# Exploring an antibody's interface with a GIY-YIG protein

The starting design is an antibody Fv modelled against strands and loops of a GIY-YIG domain-containing protein from Bacillales.

Target: MEWKVNPKHTLYSIEMYLPETVKITVGRLGTFIFSAGIYIYVGSAKRNIEARINRHIRKEKPLRWHLDYLRPYAEITEVCTYSGKEGECGLFARLLEEKQGAIPVRGFGSSDCRCPAHLFYC

Starting design: VH: QVQLVQSGAEVKKPGASVKVSCKAFGYKRTNYLVHWVRQAPGQGLEWVGWILFKFGNPKYAQKFQGRVTMTRDTSISTAYMELSRLRSDDTAVYYCARKPHEFGTEVLAVWGQGTMVTVSS VL: DIQMTQSPSSVSASVGDRVTIACRASQDIDKMLNWYQQRPGKAPQLLIYAASSLHSGVPSRFSGSGSGTDFTLTINSLQPEDFATYYCQQNYTDVFTFGGGTKLEIK

In silico complex, binder last:
Amino acid sequence: MEWKVNPKHTLYSIEMYLPETVKITVGRLGTFIFSAGIYIYVGSAKRNIEARINRHIRKEKPLRWHLDYLRPYAEITEVCTYSGKEGECGLFARLLEEKQGAIPVRGFGSSDCRCPAHLFYC
Amino acid sequence: QVQLVQSGAEVKKPGASVKVSCKAFGYKRTNYLVHWVRQAPGQGLEWVGWILFKFGNPKYAQKFQGRVTMTRDTSISTAYMELSRLRSDDTAVYYCARKPHEFGTEVLAVWGQGTMVTVSS
Amino acid sequence: DIQMTQSPSSVSASVGDRVTIACRASQDIDKMLNWYQQRPGKAPQLLIYAASSLHSGVPSRFSGSGSGTDFTLTINSLQPEDFATYYCQQNYTDVFTFGGGTKLEIK
Repeated sequence: MEWKVNPKHTLYSIEMYLPETVKITVGRLGTFIFSAGIYIYVGSAKRNIEARINRHIRKEKPLRWHLDYLRPYAEITEVCTYSGKEGECGLFARLLEEKQGAIPVRGFGSSDCRCPAHLFYC
Repeated sequence: QVQLVQSGAEVKKPGASVKVSCKAFGYKRTNYLVHWVRQAPGQGLEWVGWILFKFGNPKYAQKFQGRVTMTRDTSISTAYMELSRLRSDDTAVYYCARKPHEFGTEVLAVWGQGTMVTVSS
Repeated sequence: DIQMTQSPSSVSASVGDRVTIACRASQDIDKMLNWYQQRPGKAPQLLIYAASSLHSGVPSRFSGSGSGTDFTLTINSLQPEDFATYYCQQNYTDVFTFGGGTKLEIK
């Protein structure tokens, strides 16, 4: 796992490897098939970004975030942080374009914002 | 657009093995599944399995478990399906297929031209 | 494995007719059902995904409906180029399964 974290940053991306195609019910969002492969999740933390990222890394935890439902099936391969200038949705859009990703589940991780999702398959 | 080109027709005897290739053109990425689907003459479509091209881990239909091996060579953008201990009922056209890049779920919209494998004594 | 049952196995119809093809899943697959058209000697082509969404370039005379276990493909105003075999396929699990196919013959 590559760890590229600046504790003064407020945005992060988490790269995950899903070794098998799996069916997952994501809270109240619905049931979806996640193809095997690489996924990137984008999030933010106003304070204590390292604590937030470490919480996402733990497998054993209460189910609070959409990402928590995916975590048991995936291996985290890279974590990066970014300054807050572009905002969470701006970072998602930029990484999606740069990596030419696809959105498997609209609304994943984006219930509190207007962007289509915070998870893409790349 | 992505194009899949398969190896040519094969004639084999029962008990032999066959290895079919599927080369991708127009797409440099490796984070995708390559599916294999076969069709015996006059019959329907039958899913054989997939291989995750980036890492080479496969999933096989239970019917083929133990006889099929899927591999790939990322340097030449080529996936392979090898079927061993061939029987006459393995006579079929073998297709490779994948989802288009822009889809979020596995739909088989990109197909190779098919490879006829004939197993006869 | 999820078994997919198509009916009828074959149908003959005239140009201009409305044709309906049924597909039944052995368990609830939500809307995770695709339809393919296969012309003689050709690879299958995606027509419909997610039960009712038309793939790019597919004529509007094709439509799909259903959810759960019962699905239909409808062809309105049948054309000569619609002579083909049609397959349903579930992608609800990582073990894909196809229906047995419906051969459409044009009189």

Numbering is sequential along each chain. Heavy-chain CDR-H1 reaches target I38, K99, Q100 and the C-terminus, CDR-H2 covers the area around Y17 and I38, and CDR-H3 meets S35 and Y121. The light chain rests on target T21, K23 and I33.

Nothing here is measured in a lab: every structure and outcome is a computer prediction.

## Round 1

Would I regret ordering heavy-chain R to S at position 29 with N to R at position 31?

Result: Probably; predicted binding gets far worse. In CDR-H1, R29 hydrogen-bonds to target Q100 and the K99 backbone, while N31 bonds to the target I38 backbone. Arginine may be too large for the snug site at 31, but the variant cannot be placed reliably, and the starting design remains the current lead.

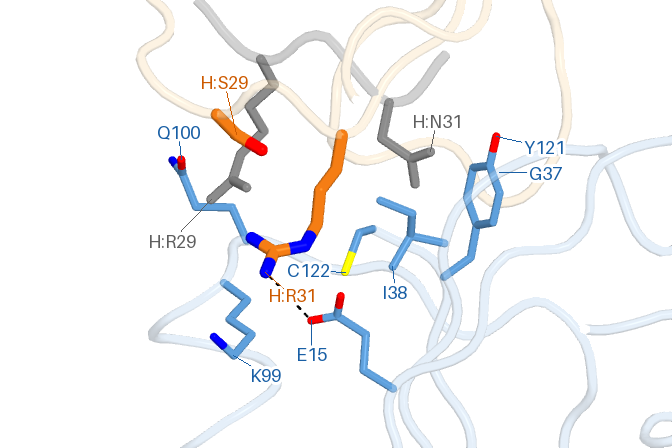
Heavy-chain R to S at 29 and N to R at 31 near target I38, K99 and Q100, with old side chains gray, new ones orange and target residues blue. Only one of the repeated predictions is pictured each time, with dashes for its possible hydrogen bonds; the discussion ignores those that don't recur across predictions.

## Round 2

Do heavy-chain L to Y at position 52 and F to E at position 55 tend to improve or spoil binding?

Result: They are predicted to spoil it badly. Both original CDR-H2 residues lie against target Y17, and F55 also meets target I38. The new contacts are uncertain, but a charge and a bulkier polar ring plausibly suit this greasy patch poorly.

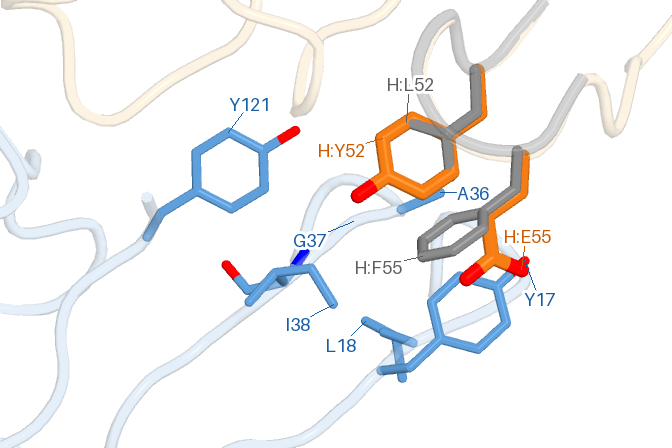
Heavy-chain L to Y at 52 and F to E at 55, overlaid on the earlier pose beside target Y17 and I38.

## Round 3

Do heavy-chain N to L at position 31 and W to N at position 50 leave binding better or worse than the current lead's?

Result: Far worse, by prediction. Leucine cannot make N31's side-chain hydrogen bond, and asparagine offers target A36 much less surface than CDR-H2's tryptophan. Either loss could matter; no dependable pose emerges.

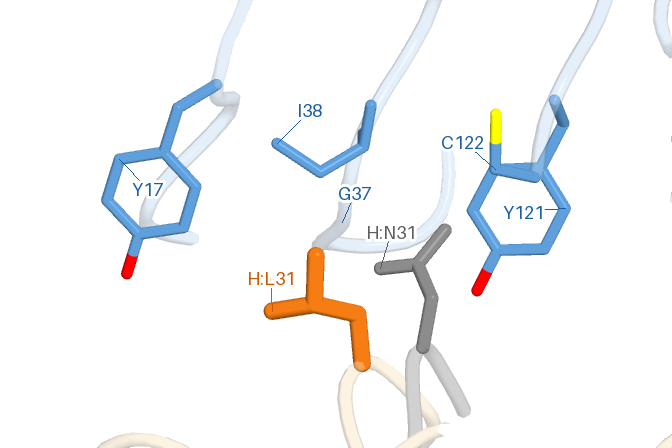
Heavy-chain N to L at 31 near target G37, I38 and C122.

## Round 4

Do heavy-chain R to S at position 29 and T to G at position 105 disrupt association with the target?

Result: Yes, modelled association weakens, and the pose is uncertain. Serine lacks R29's reach toward target K99 and Q100. T105 has no stable target contact, though glycine there might loosen CDR-H3.

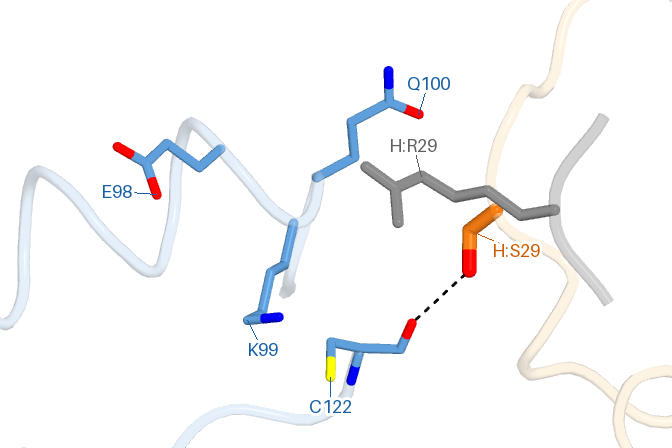
Heavy-chain R to S at 29 near target E98, K99 and Q100.

## Round 5

Is binding increased, decreased or unchanged by heavy-chain F to L at position 55 and H to P at position 101?

Result: Sharply decreased in the prediction. Leucine removes the aromatic ring lying against target Y17 and I38. H101 only grazes target Q100 and A102, but proline could distort CDR-H3. Without a reliable pose, both explanations are tentative.

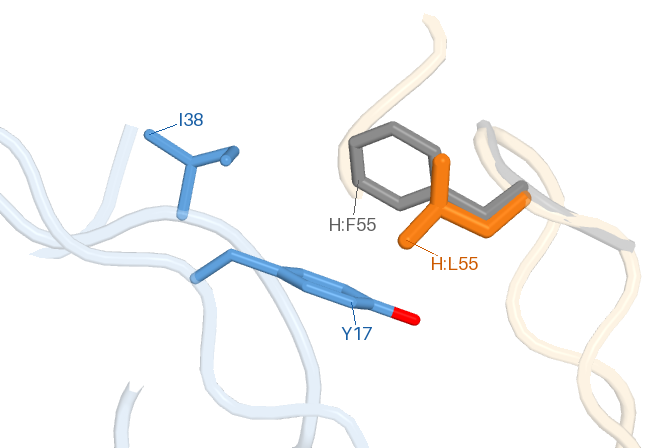
Heavy-chain F to L at 55, overlaid on the earlier pose beside target Y17 and I38.

## Round 6

Would I regret ordering heavy-chain R to S at position 29 with F to M at position 53?

Result: Probably; computed binding gets worse, with no clear placement. R29's hydrogen bonds may be lost. F53 makes no lasting target contact, but its ring could help shape CDR-H2.

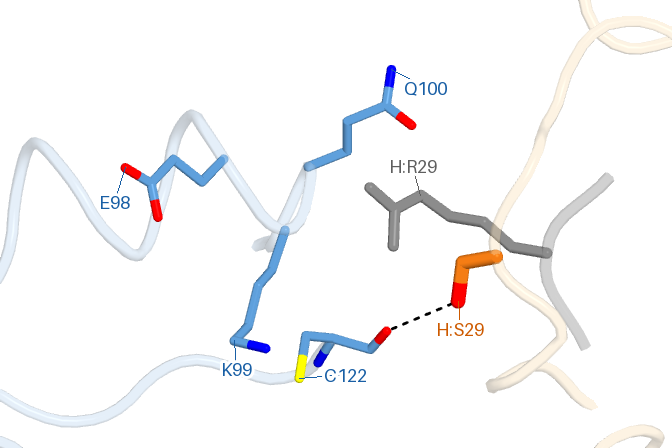
Heavy-chain R to S at 29 beside target K99, Q100 and C122.

## Round 7

Do heavy-chain L to F at position 52 and F to W at position 55 tend to improve or spoil binding?

Result: They are expected to spoil it severely. Both side chains stay hydrophobic but grow, which suggests limited room around target Y17 and I38. The variant's geometry is too uncertain to confirm crowding.

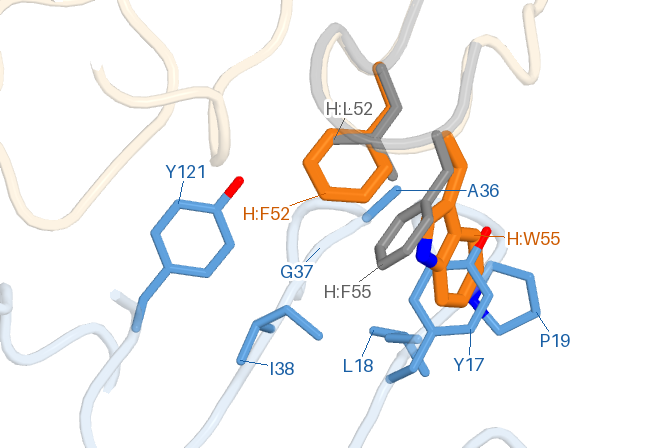
Heavy-chain L to F at 52 and F to W at 55, overlaid on the earlier pose near target Y17, A36 and I38.

## Round 8

Is binding better or worse with heavy-chain G to F at position 104 and light-chain M to L at position 32?

Result: Worse, as modelled. G104 in CDR-H3 skims target A102 to P104, where a ring may not fit. M32 in CDR-L1 rests on target I33, and branched leucine may sit less comfortably. The new contacts are unresolved.

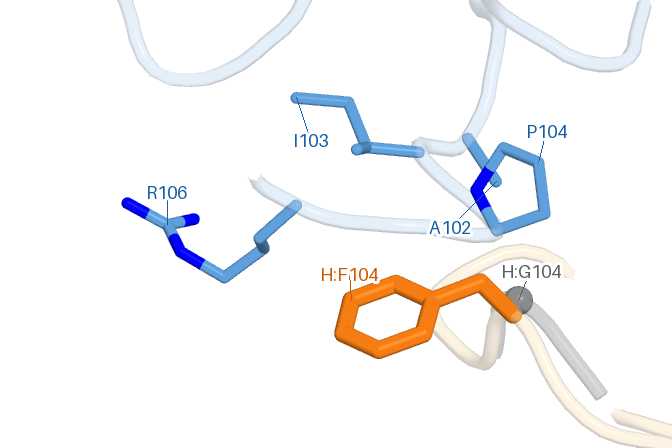
Heavy-chain G to F at 104, overlaid on the earlier pose near target A102, I103 and P104.

## Round 9

Do heavy-chain N to K at position 57 and K to I at position 99 disrupt association?

Result: Yes, predicted association suffers greatly, leaving no trustworthy pose. N57 in CDR-H2 hydrogen-bonds to target Y17 and the P19 backbone, an arrangement lysine is unlikely to copy. In CDR-H3, isoleucine may fail to reproduce heavy-chain K99's contact with target Y121.

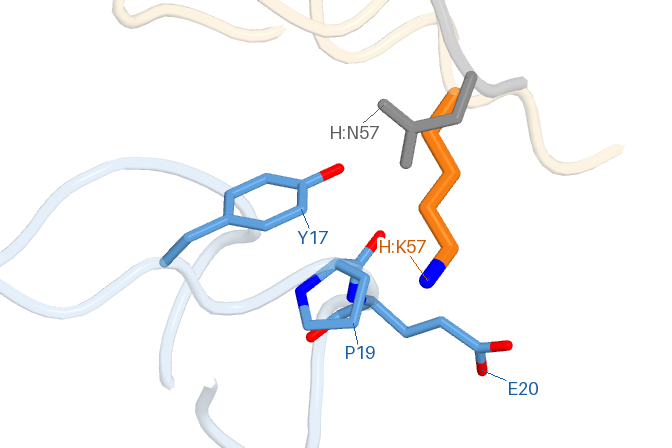
Heavy-chain N to K at 57, overlaid on the earlier pose near target Y17 and P19.

## Round 10

Is binding increased, decreased or unchanged by heavy-chain F to I at position 55 and light-chain T to M at position 93?

Result: Computed binding is greatly decreased, so the starting design is still the current lead. T93 in CDR-L3 has no consistent target contact, which casts suspicion on losing F55's flat ring. The paired mutations and uncertain pose leave that unproven.

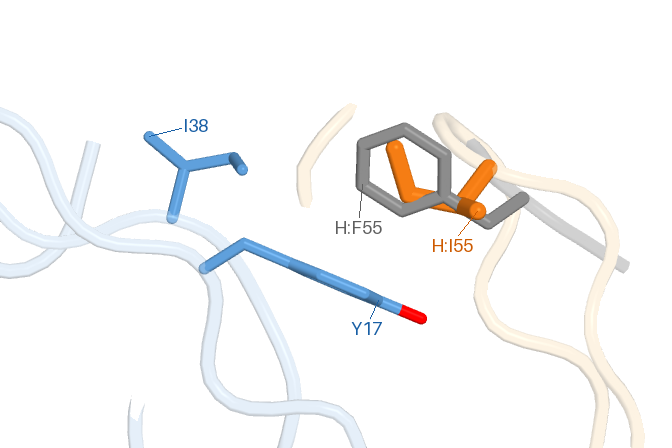
Heavy-chain F to I at 55 beside target Y17 and I38.

## Round 11

Would I regret ordering heavy-chain T to Y at position 105 with E to A at position 106?

Result: No, predicted binding improves greatly, and both CDR-H3 mutations enter the current lead. E106's side chain hydrogen-bonds to target S35, whereas A106 does so through its backbone. Y105 brushes target S35 and Y121, where threonine has no steady contact.

The pose also shifts. Heavy-chain Y27 engages target K99 and Q100, and L52 gains contact with target I38, while R29 and N31 lose their bonds to the target K99 and I38 backbones. This resettling may explain the gain, but neither mutation can take sole credit.

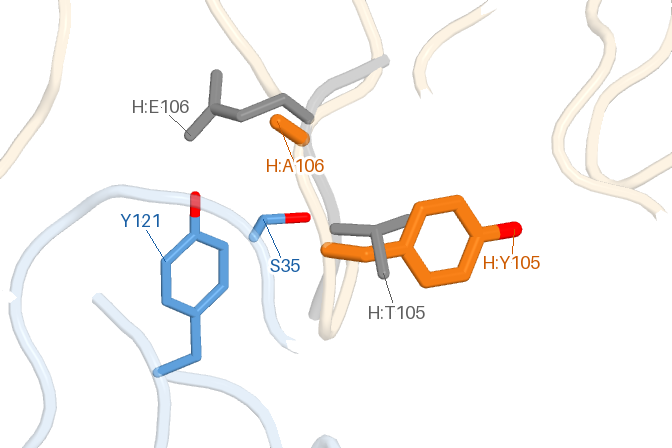
Heavy-chain T to Y at 105 and E to A at 106 near target S35 and Y121, with the old binder overlaid on the new pose.

## Round 12

Do heavy-chain R to S at position 29 and light-chain S to N at position 53 tend to improve or spoil binding?

Result: They are predicted to improve it, and both are carried forward. R29's hydrogen bond, now to the target E98 backbone, gives way to S29 nestling against target K99. Heavy-chain K28 takes over from Y27 at target Q100, adding a backbone hydrogen bond. Position 53 in CDR-L2 has no stable contact either way.

Serine at 29 also appears in three losing pairs, so its value probably depends on the pose or the accompanying mutation.

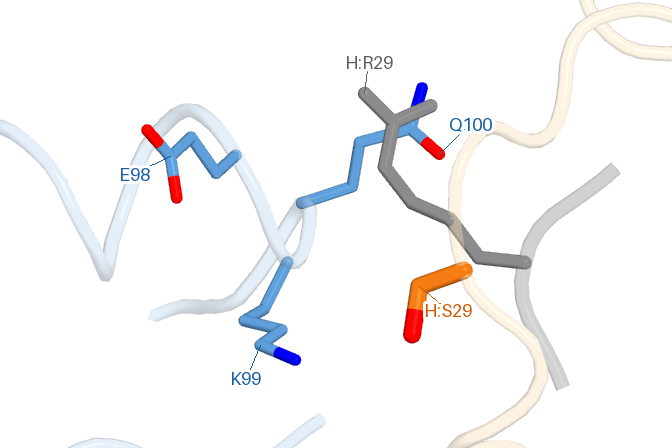
Heavy-chain R to S at 29 with target E98, K99 and Q100.

## Round 13

Do heavy-chain H to Y at position 101 and light-chain S to D at position 52 leave binding better or worse?

Result: Neither; modelled binding looks about equal, and the current lead stays. Either ring at 101 lies against target Q100, and neither residue at CDR-L2 position 52 steadily touches the target.

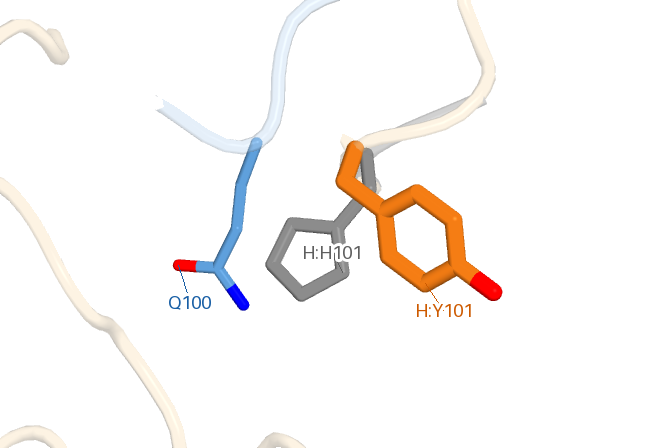
Heavy-chain H to Y at 101 beside target Q100.

## Round 14

Do heavy-chain Y to E at position 27 and K to H at position 54 disrupt association?

Result: Yes, severely in the prediction, and neither is kept. In the current lead, Y27 in CDR-H1 only grazes target Q100, but K54 in CDR-H2 forms a salt bridge with target E15. Shorter, mostly neutral histidine would probably lose that pairing, though no reliable pose confirms it.

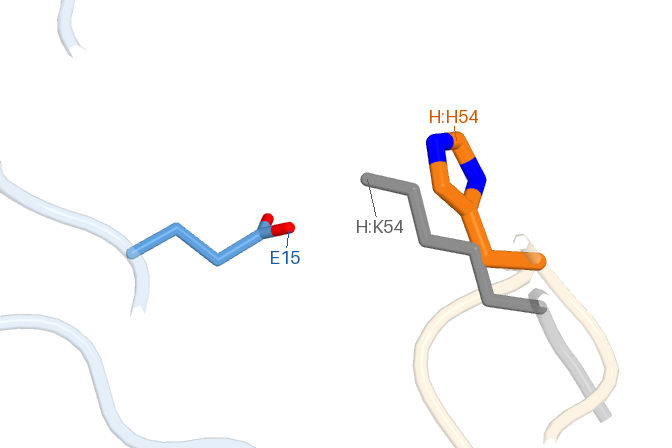
Heavy-chain K to H at 54 beside target E15.

## What does this target want from a binder?

The best design comes from round 12 and is predicted to bind far better than the start. It carries heavy-chain S29, Y105 and A106, plus light-chain N53.

Final design: VH: QVQLVQSGAEVKKPGASVKVSCKAFGYKSTNYLVHWVRQAPGQGLEWVGWILFKFGNPKYAQKFQGRVTMTRDTSISTAYMELSRLRSDDTAVYYCARKPHEFGYAVLAVWGQGTMVTVSS VL: DIQMTQSPSSVSASVGDRVTIACRASQDIDKMLNWYQQRPGKAPQLLIYAASNLHSGVPSRFSGSGSGTDFTLTINSLQPEDFATYYCQQNYTDVFTFGGGTKLEIK

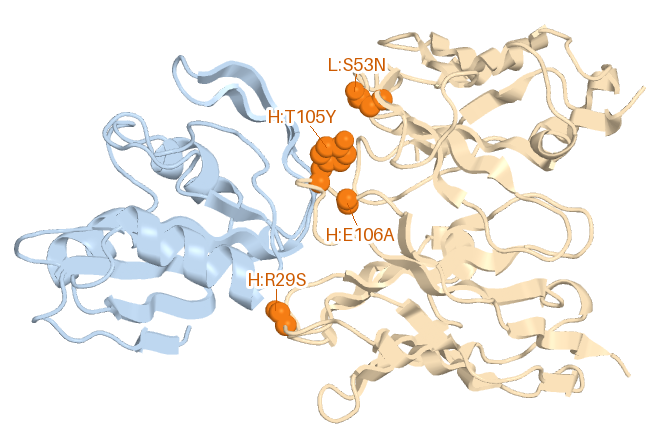
The final complex, with the target pale blue, the binder pale orange and side chains that differ from the start as orange spheres.

The predictions favor closely fitted hydrophobic residues in CDR-H2, with heavy-chain L52 against target Y17 and I38 and F55 now against target T77, alongside a positive K54 facing target E15. Heavy-chain N31 fits against target I38 and C122, and heavy-chain K99 against target Y121 and C122.

They also favor alanine at heavy-chain 106 paired with tyrosine at 105 and, in that setting, a small serine at 29 together with light-chain N53. Backbone hydrogen bonds link heavy-chain A106 to target S35, and G26 and K28 to target Q100, which accepts either histidine or tyrosine at heavy-chain 101. Light-chain D30 supplies a negative charge for target K23, M32 and Y92 cover target I33, and D94 hydrogen-bonds to target T21.

With the caution that every mutation comes in a pair, the predictions argue against enlarging heavy-chain L52 or replacing heavy-chain F55 or N31. Less evidence, one round each, weighs against removing heavy-chain K54's charge, changing W50, N57 or K99, or putting proline at 101 or bulk at 104.